A surface that sets a cluster of arginines beside a patch of helical leucines poses a mixed problem of recognition, since charged groups need polar partners when buried and hydrocarbon needs a close fit. Such a site occurred on the target studied here, a tyrosine specific protein phosphatases domain-containing protein from Candidatus Endolissoclinum faulkneri. All structures and effects described came from computational prediction, and none was confirmed by experiment.

Target sequence: MLVDHGFLRILFFNKRRVDGDLWRSAQPSPAHLQKIKAEGFKTILNLRGSRNDATYILERAACTELKLNLVDFRIRSRSASNKLTMLASIDIWKTLEYPVLMHCKSGSDRTGFMATMYLWQHKKVPLRQAMNHLSLRYGHVKQAKTGVIDFFYEQYLQAEKESGIGFRKWVETIYDRDAMDAAFKQKSRANILINWILRRE

Starting nanobody sequence: QVQLQESGGGLVQPGGSLRLSCAASGSISSINNAGWYRQAPGKQREPVAISPSGSIPNYAEPVKGRFTISRDNAQNKVYLQMNSLKPEDTAVYYCWLELSEGEEESWGQGTQVTVSS

The two are predicted to dock like this:
């Protein structure tokens, strides 16, 4: 018996609205994509990236048949992404044809990160308000590792507060993926926020 | 497992052009993001350009309009066309690939670009 609304979302693709132009989900099946096309969507933004597994191959084939624009843009979920990827995540929204369905594997972590970036950088929603889309209410079995996504935004907020640096420049000149991962790992061991290592050393 | 080899670097006058090439070999799975970084003497390695799969390229501000990244997925090659070169473009340029989920990124050995003023 399916009684939990969160559990039903997992079973039924975990599709959620971000705004009138952008929706987020788990990885769609071909049947899901047929319905998505019928609903008038133009683009599928695949945050898992191109893959050699059956689920991606079927997704690509279905998008081709249905004339949905498939955009593969890989984002990491359990560690910080490369600088180039972070810079691209600022600007990708201007290149897409809307409405967009963006997805990762489960629809929880990478979609939350990118929904925040969309609202913040593209729609000009203040970052703290945009971060409401980083919902920890989806199953959090791996929350400690995927919390690096929240930590990324919090680290920028601290840098902005201290120096007024813009986000793009912070990514270009200050952001260090390995230092971010190390600092997050230290925080996760209850070795608290004293470890904004770049700022205190 | 995956090995990257850059070529096309060298000495060039300000305002000149160079085309960098990166050839990938070895056990290549699905290539997702491809890009170029550079490192000037005494400075940190910095991003230059990225070519995501299925999306248009993105560029660092200092090179927008002057540099163009492209890729040939059939031959596993990535290119960087550098036009209107300036002395501040002098650096070692590194090719970078990000492979399918579960695989690490790969880096080339670098190629020197020198723009004399």
């Amino acid at each position: 018996m399916l009684v939990d609304h969160g559990f039903l979302r997992i079973l039924f693709f975990n599709k959620r609205r971000v705004d009138g132009d952008l929706w987020r989900s788990a990885q769609p099946s071909p049947a899901h994509l047929q319905k998505i096309k019928a609903e008038g969507f133009k683009t599928i933004l695949n945050l898992r990236g191109s893959r050699n597994d059956a689920t991606y191959i079927l997704e690509r084939a279905a998008c081709t048949e249905l004339k949905l624009n498939l955009v593969d843009f890989r984002i990491r979920s359990r560690s910080a992404s490369n600088k180039l990827t972070m810079l691209a995540s600022i600007d990708i929204w201007k290149t897409l044809e809307y409405p967009v369905l963006m997805h990762c594997k489960s629809g929880s972590d990478r979609t939350g990160f990118m929904a925040t970036m969309y609202l913040w950088q593209h729609k000009k929603v203040p970052l703290r308000q945009a971060m409401n889309h980083l919902s920890l209410r989806y199953g959090h079995v791996k929350q400690a590792k995927t919390g690096v996504i929240d930590f990324f935004y919090e680290q920028y907020l601290q840098a902005e507060k201290e120096s007024g640096i813009g986000f793009r420049k912070w990514v270009e000149t200050i952001y260090d993926r390995d230092a971010m991962d190390a600092a997050f790992k230290q925080k996760s061991r209850a070795n608290i926020l004293i470890n904004w290592i770049l700022r205190r050393e | 497992q995956v090995q990257l080899q850059e070529s096309g670097g060298g000495l060039v006058q300000p305002g000149g052009s160079l085309r960098l090439s990166c050839a990938a070999s070895g056990s290549i799975s699905s290539i997702n993001n491809a890009g170029w970084y550079r490192q000037a003497p005494g400075k940190q390695r910095e991003p230059v350009a990225i070519s995501p799969s299925g999306s248009i390229p993105n560029y660092a501000e200092p090179v927008k309009g002057r540099f163009t990244i492209s890729r040939d997925n059939a031959q596993n090659k990535v290119y960087l066309q550098m036009n209107s070169l300036k002395p501040e473009d002098t650096a070692v340029y590194y090719c970078w690939l990000e492979l399918s989920e579960g695989e690490e990124e790969s880096w080339g050995q670098g190629t020197q670009v020198t723009v004399s003023s």

Residues were numbered sequentially, without an antibody scheme. Initially, the nanobody's CDR3 glutamates faced the arginines, while its Tyr37, Pro47, Ile50 and Trp96 gathered around target Leu84. Each round modified the best design so far, called the reference.

The first replacement, G35A, added a methyl group to a CDR1 glycine that grazed target Leu84. Predicted binding became much weaker. No reliable pose emerged, though the result suggested little room for a side chain there.

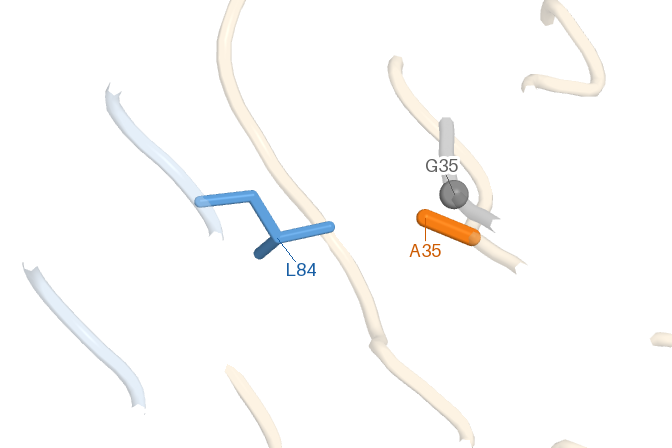
G35A beside target Leu84, with the old residue in gray, the new in orange and the target in blue. Each close-up shows one of several predicted models, with close polar atoms joined by dashes; a bond that most other predictions lack is treated as absent in the text.

E101W put tryptophan in place of a CDR3 glutamate that formed salt bridges with target Arg48 and Arg51. The variant was predicted to bind far more weakly and could not be placed with confidence. Losing the charge that complemented those arginines was a likely cause.

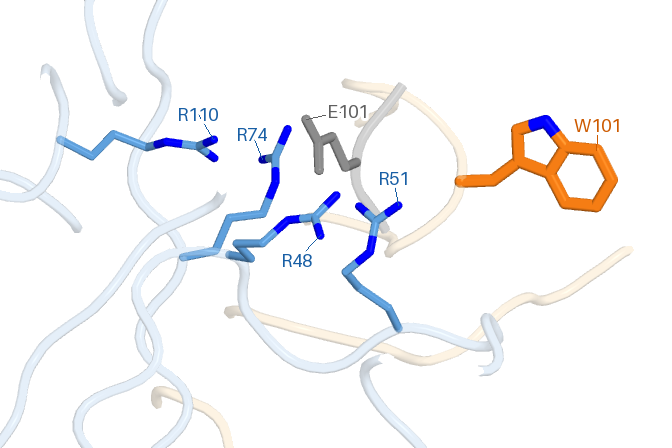
E101W laid onto the earlier pose, with target Arg48, Arg51, Arg74 and Arg110.

The third round combined S30A and S53D. Binder Ser30 had hydrogen-bonded to target Ser50, and binder Ser53 had paired backbones with target Asp72. Predicted binding weakened, leaving the pose uncertain. Either the missing hydroxyl or a new carboxylate near Asp72 could have contributed.

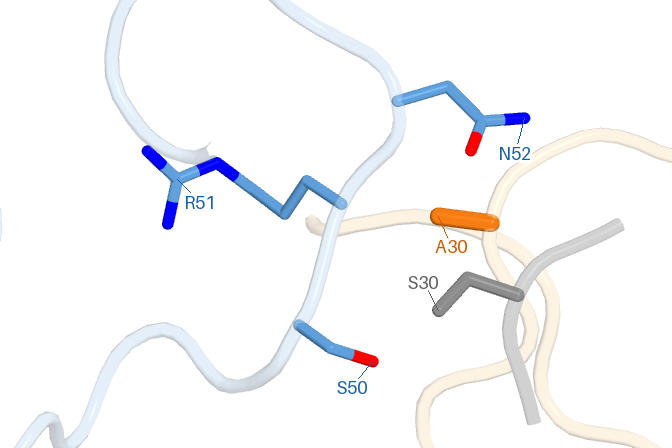
S30A with target Ser50, Arg51 and Asn52.

E103V changed a CDR3 glutamate that had no lasting contact with the target. Much weaker predicted binding followed, without a dependable pose. Direct contacts did not explain this, although negative charge may have helped at a distance.

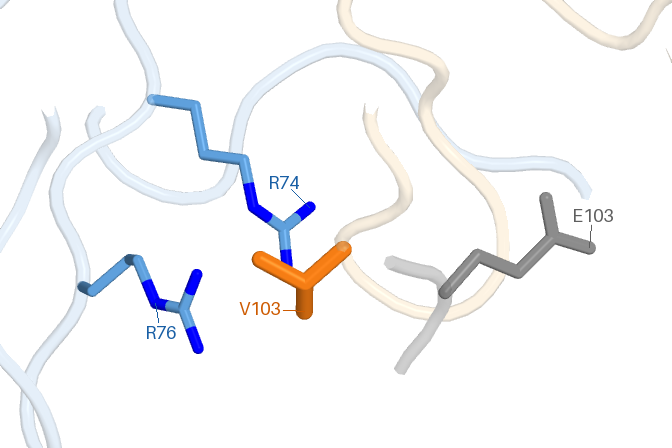
E103V with target Arg74 and Arg76.

Next came E101I with E105P. Binder Glu101 had paired with target Arg48 and Arg51, while binder Glu105 had engaged target Asn82 and Arg177. Together the replacements greatly weakened predicted binding. The geometry was unresolved, and lost charge could not be separated from proline's constraint on the backbone.

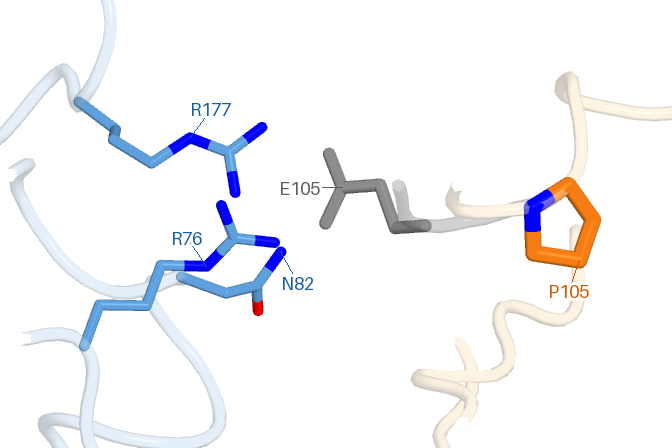
E105P laid onto the earlier pose, with target Arg76, Asn82 and Arg177.

N33R exchanged a CDR1 asparagine, hydrogen-bonded to target Thr85, for arginine. Modelled binding was far weaker, and no credible complex resulted. A long cation probably fitted poorly where a small amide had served, especially near target Arg74.

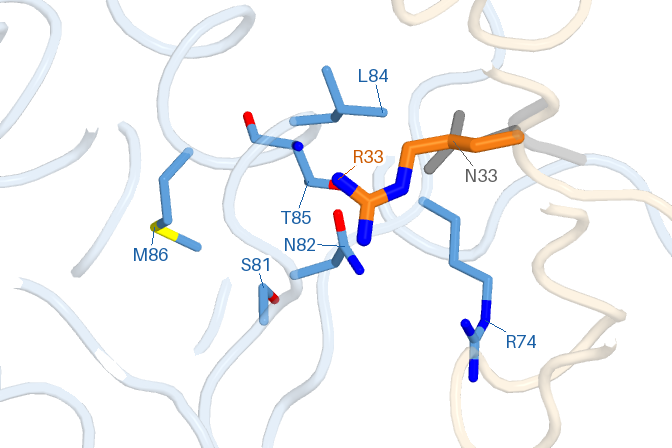
N33R laid onto the earlier pose, with target residues including Arg74, Asn82 and Thr85.

N58Q lengthened a CDR2 amide that rested on target Ala88 and hydrogen-bonded to target Asp91. Predicted binding was essentially unchanged, and the reference stood. In a shifted pose, the glutamine met target Leu84 and binder Arg45 paired with target Asp178, but binder Asn32 left target Gly49 and Ser50. Gains and losses apparently balanced.

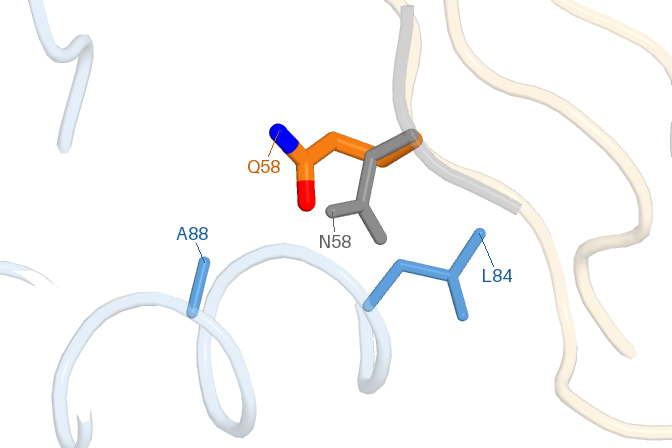
N58Q with target Leu84 and Ala88, the old binder laid onto the new pose.

The eighth round paired G35N, at the glycine bordering target Leu84, with N58S, at the asparagine touching target Ala88 and Asp91. The prediction was for much weaker binding, with no trustworthy pose. Crowding at binder position 35 would have agreed with G35A, but the serine's share remained unknown.

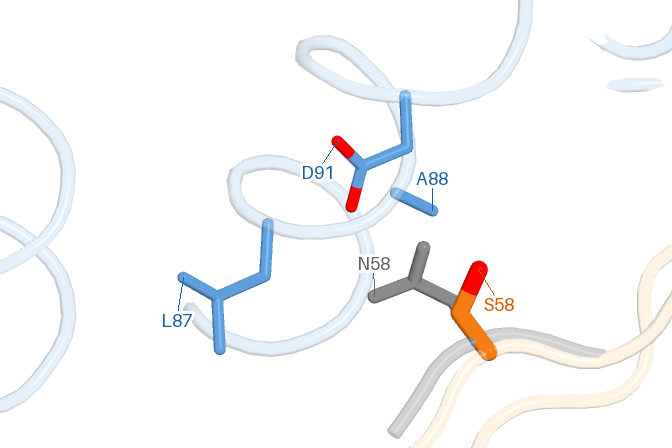
N58S with target Leu87, Ala88 and Asp91.

S30I substituted a branched hydrocarbon for the CDR1 serine that hydrogen-bonded to target Ser50. Predicted binding became much stronger, and this variant became the reference. The isoleucine lay against target Ser50, Arg51 and Asn52. Binder Ser53 now bonded to Ser50, binder Gly54 took over the backbone pairing with target Asp72, and binder Glu101 reached target Arg110. The benefit plausibly came from covering more of the loop while Ser50 kept a polar partner.

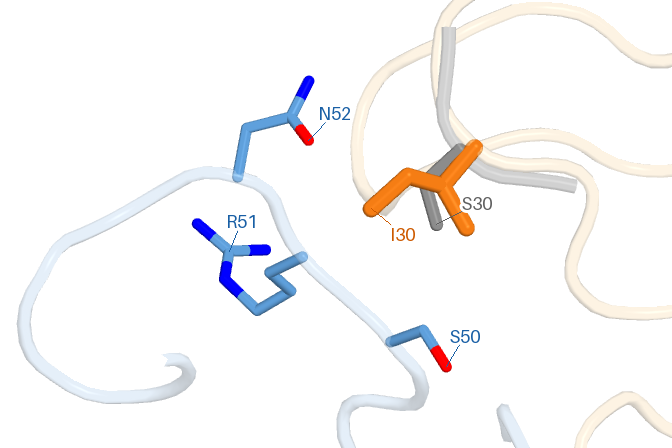
S30I with target Ser50, Arg51 and Asn52.

N32H and G54P were then tried together. Binder Asn32 had touched target Gly49, Ser50 and Arg74, bonding to the Ser50 backbone, while binder Gly54 had paired with target Asp72. Predicted binding was weaker. The pose moved, the histidine settled against target Arg51 and Arg74, and binder Ile30 lost Ser50. Proline, which lacks an amide hydrogen, did not keep the glycine's backbone bond, so either replacement could have disturbed the network.

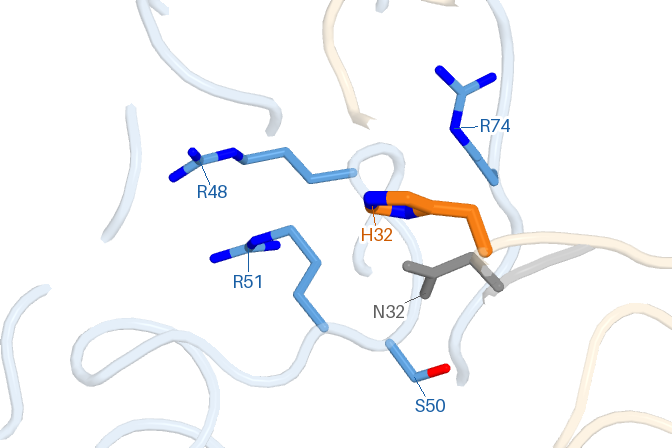
N32H with target Arg48, Ser50, Arg51 and Arg74, the old binder laid onto the new pose.

G102S gave a side chain to a CDR3 glycine that only brushed target Arg74. This sharply weakened predicted binding. Although the serine made a backbone hydrogen bond with Arg74, binder Glu98 lost its salt bridge to that residue, and binder Glu101 lost those to target Arg48 and Arg110. Glycine may have permitted a loop shape that aligned the acids.

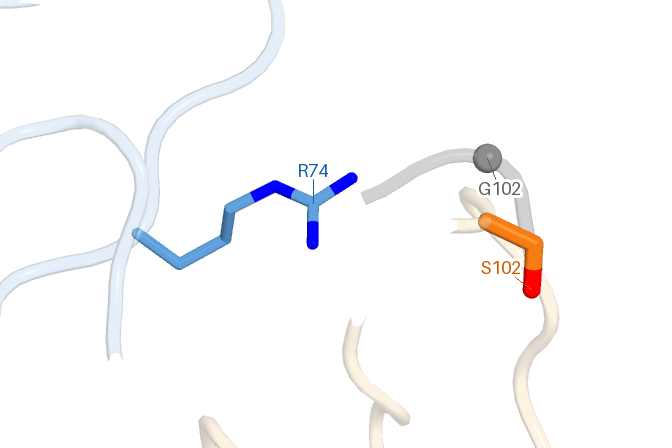
G102S with target Arg74.

The twelfth round joined I56Y, at a CDR2 residue resting on target Thr95, with S100G, at a CDR3 serine lightly touching target Ser50, Arg51 and Arg74. The pair gave weaker predicted binding. Tyrosine kept the Thr95 contact and glycine made a backbone bond with Arg74, but the same salt bridges disappeared as with G102S. Their loss was a plausible cause, attributable to neither replacement alone.

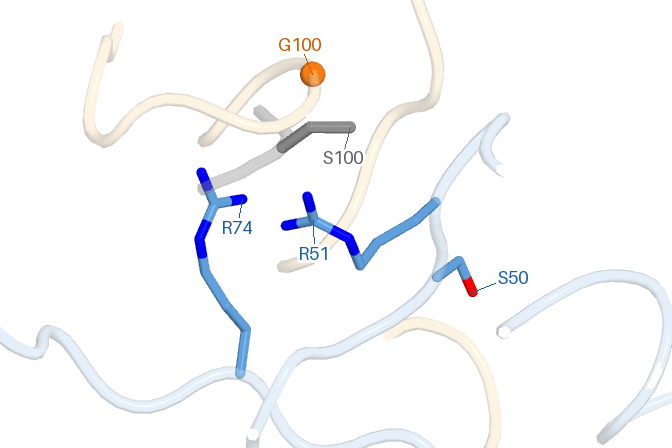
S100G with target Ser50, Arg51 and Arg74.

N58F was combined with E105D, changing the asparagine at target Ala88 and Asp91 and shortening the glutamate paired with target Arg177. Predicted binding strengthened, and both were carried forward. The phenylalanine spread across target Ala88, Asp91, Ile92 and Thr95, while the aspartate bridged target Arg76 as well as Arg177. Broader helix coverage, added charge pairing or both could have been responsible.

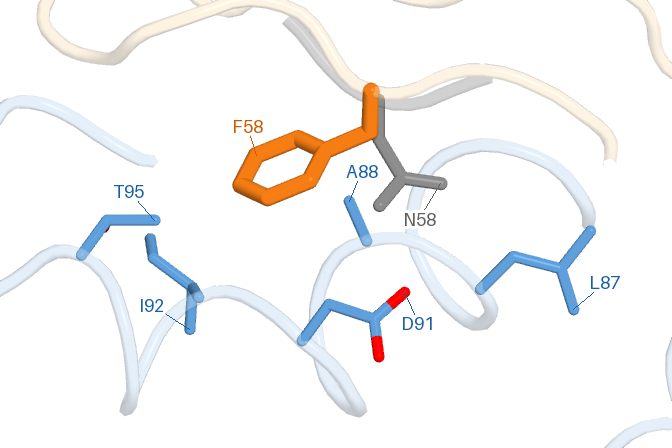
N58F with target Leu87, Ala88, Asp91, Ile92 and Thr95.

I50L moved the branch point of a CDR2 side chain lying against target Leu84. Predicted binding held about level, so isoleucine stayed. Leucine preserved that contact, although binder Phe58 lost target Thr95, and either isomer seemed adequate.

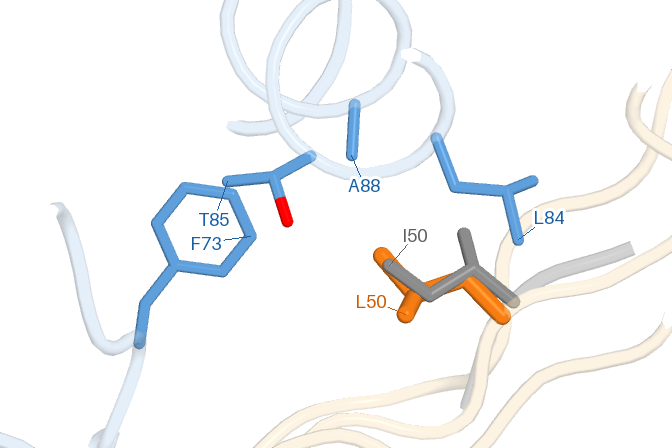
I50L with target Phe73, Leu84, Thr85 and Ala88.

L99F enlarged a CDR3 residue whose backbone hydrogen-bonded to target Arg74. Stronger predicted binding made this the reference. The same bond persisted and no new contact explained the gain, though the ring might have steadied the loop.

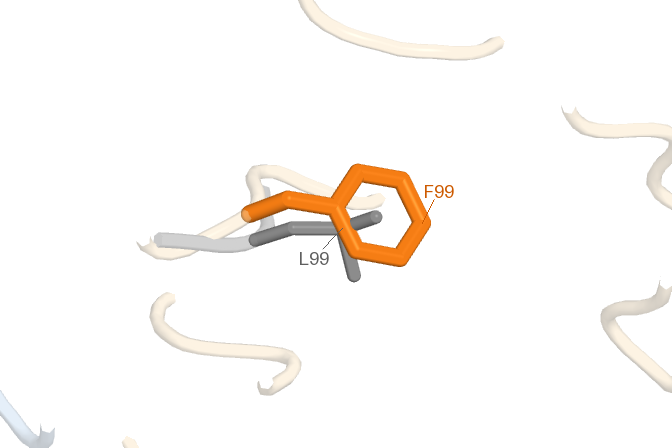
L99F, with no target residue close enough to be drawn.

E98N and G102N followed. Binder Glu98 had formed salt bridges with target Arg74 and Arg76, and binder Gly102 by then made a backbone bond with Arg74. Binding was predicted to be far weaker. Both asparagines stayed near Arg74 without those bonds, and binder Tyr37 lost target Asn82. Neutralizing the acid and restricting the loop were both plausible costs.

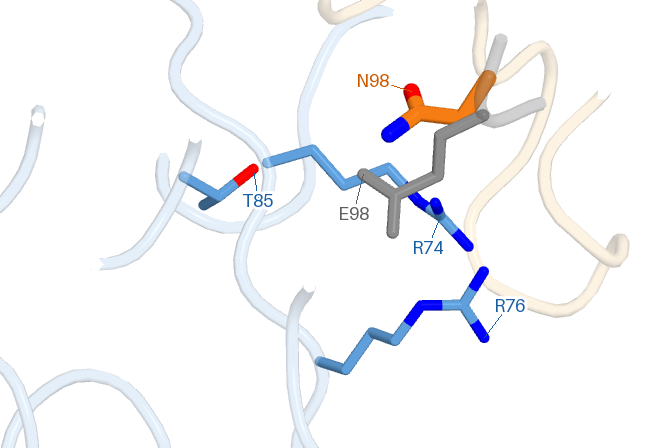
E98N with target Arg74, Arg76 and Thr85.

E98F alone replaced the same glutamate between target Arg74 and Arg76. Predicted binding was again much weaker. The ring touched both arginines but could form no salt bridges, suggesting, in agreement with the asparagine variant, that this position needed charge.

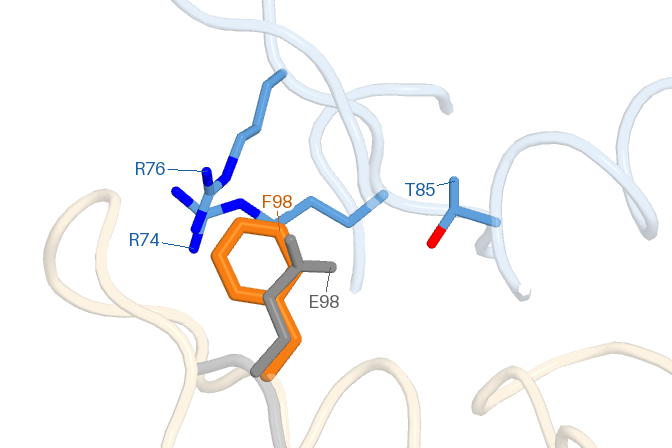
E98F with target Arg74, Arg76 and Thr85.

The best design carried S30I, N58F, L99F and E105D. Its interface was confidently modelled, and its predicted binding was much stronger than that of the starting nanobody.

Final sequence: QVQLQESGGGLVQPGGSLRLSCAASGSISIINNAGWYRQAPGKQREPVAISPSGSIPFYAEPVKGRFTISRDNAQNKVYLQMNSLKPEDTAVYYCWLEFSEGEEDSWGQGTQVTVSS

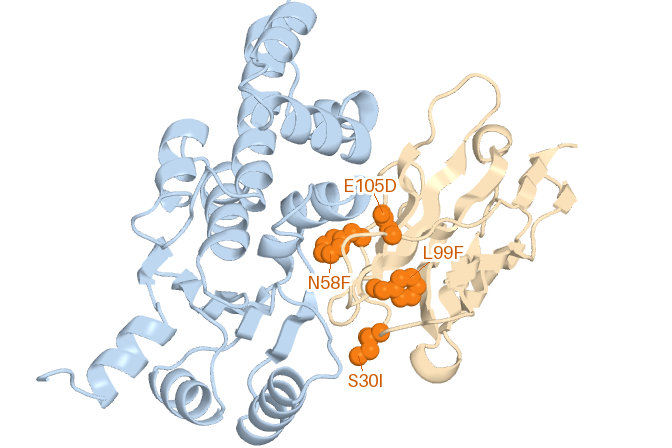
The final complex, with the target in pale blue, the binder in pale orange and the changed side chains as orange spheres.

The predictions favored an acidic CDR3, with Glu98 facing target Arg74 and Arg76, and Asp105 facing target Arg76 and Arg177. They also favored hydrophobic coverage, with binder Ile30 on the target loop around Arg51, binder Phe58 along the helix, and binder Tyr37, Pro47, Trp96 and an aliphatic residue at 50 around target Leu84. Phe58 and Asp105 were supported only as a pair, while binder Phe99 helped without an evident side-chain contact.

Elsewhere on the binder, the predictions favored keeping small amides at 32 and 33 and glycines at 35, 54 and 102, though 32 and 54 were only changed together. The replacements to avoid were those that enlarged these residues or removed CDR3 charge, including at Glu101 and Glu103, which formed no steady salt bridge in the final model.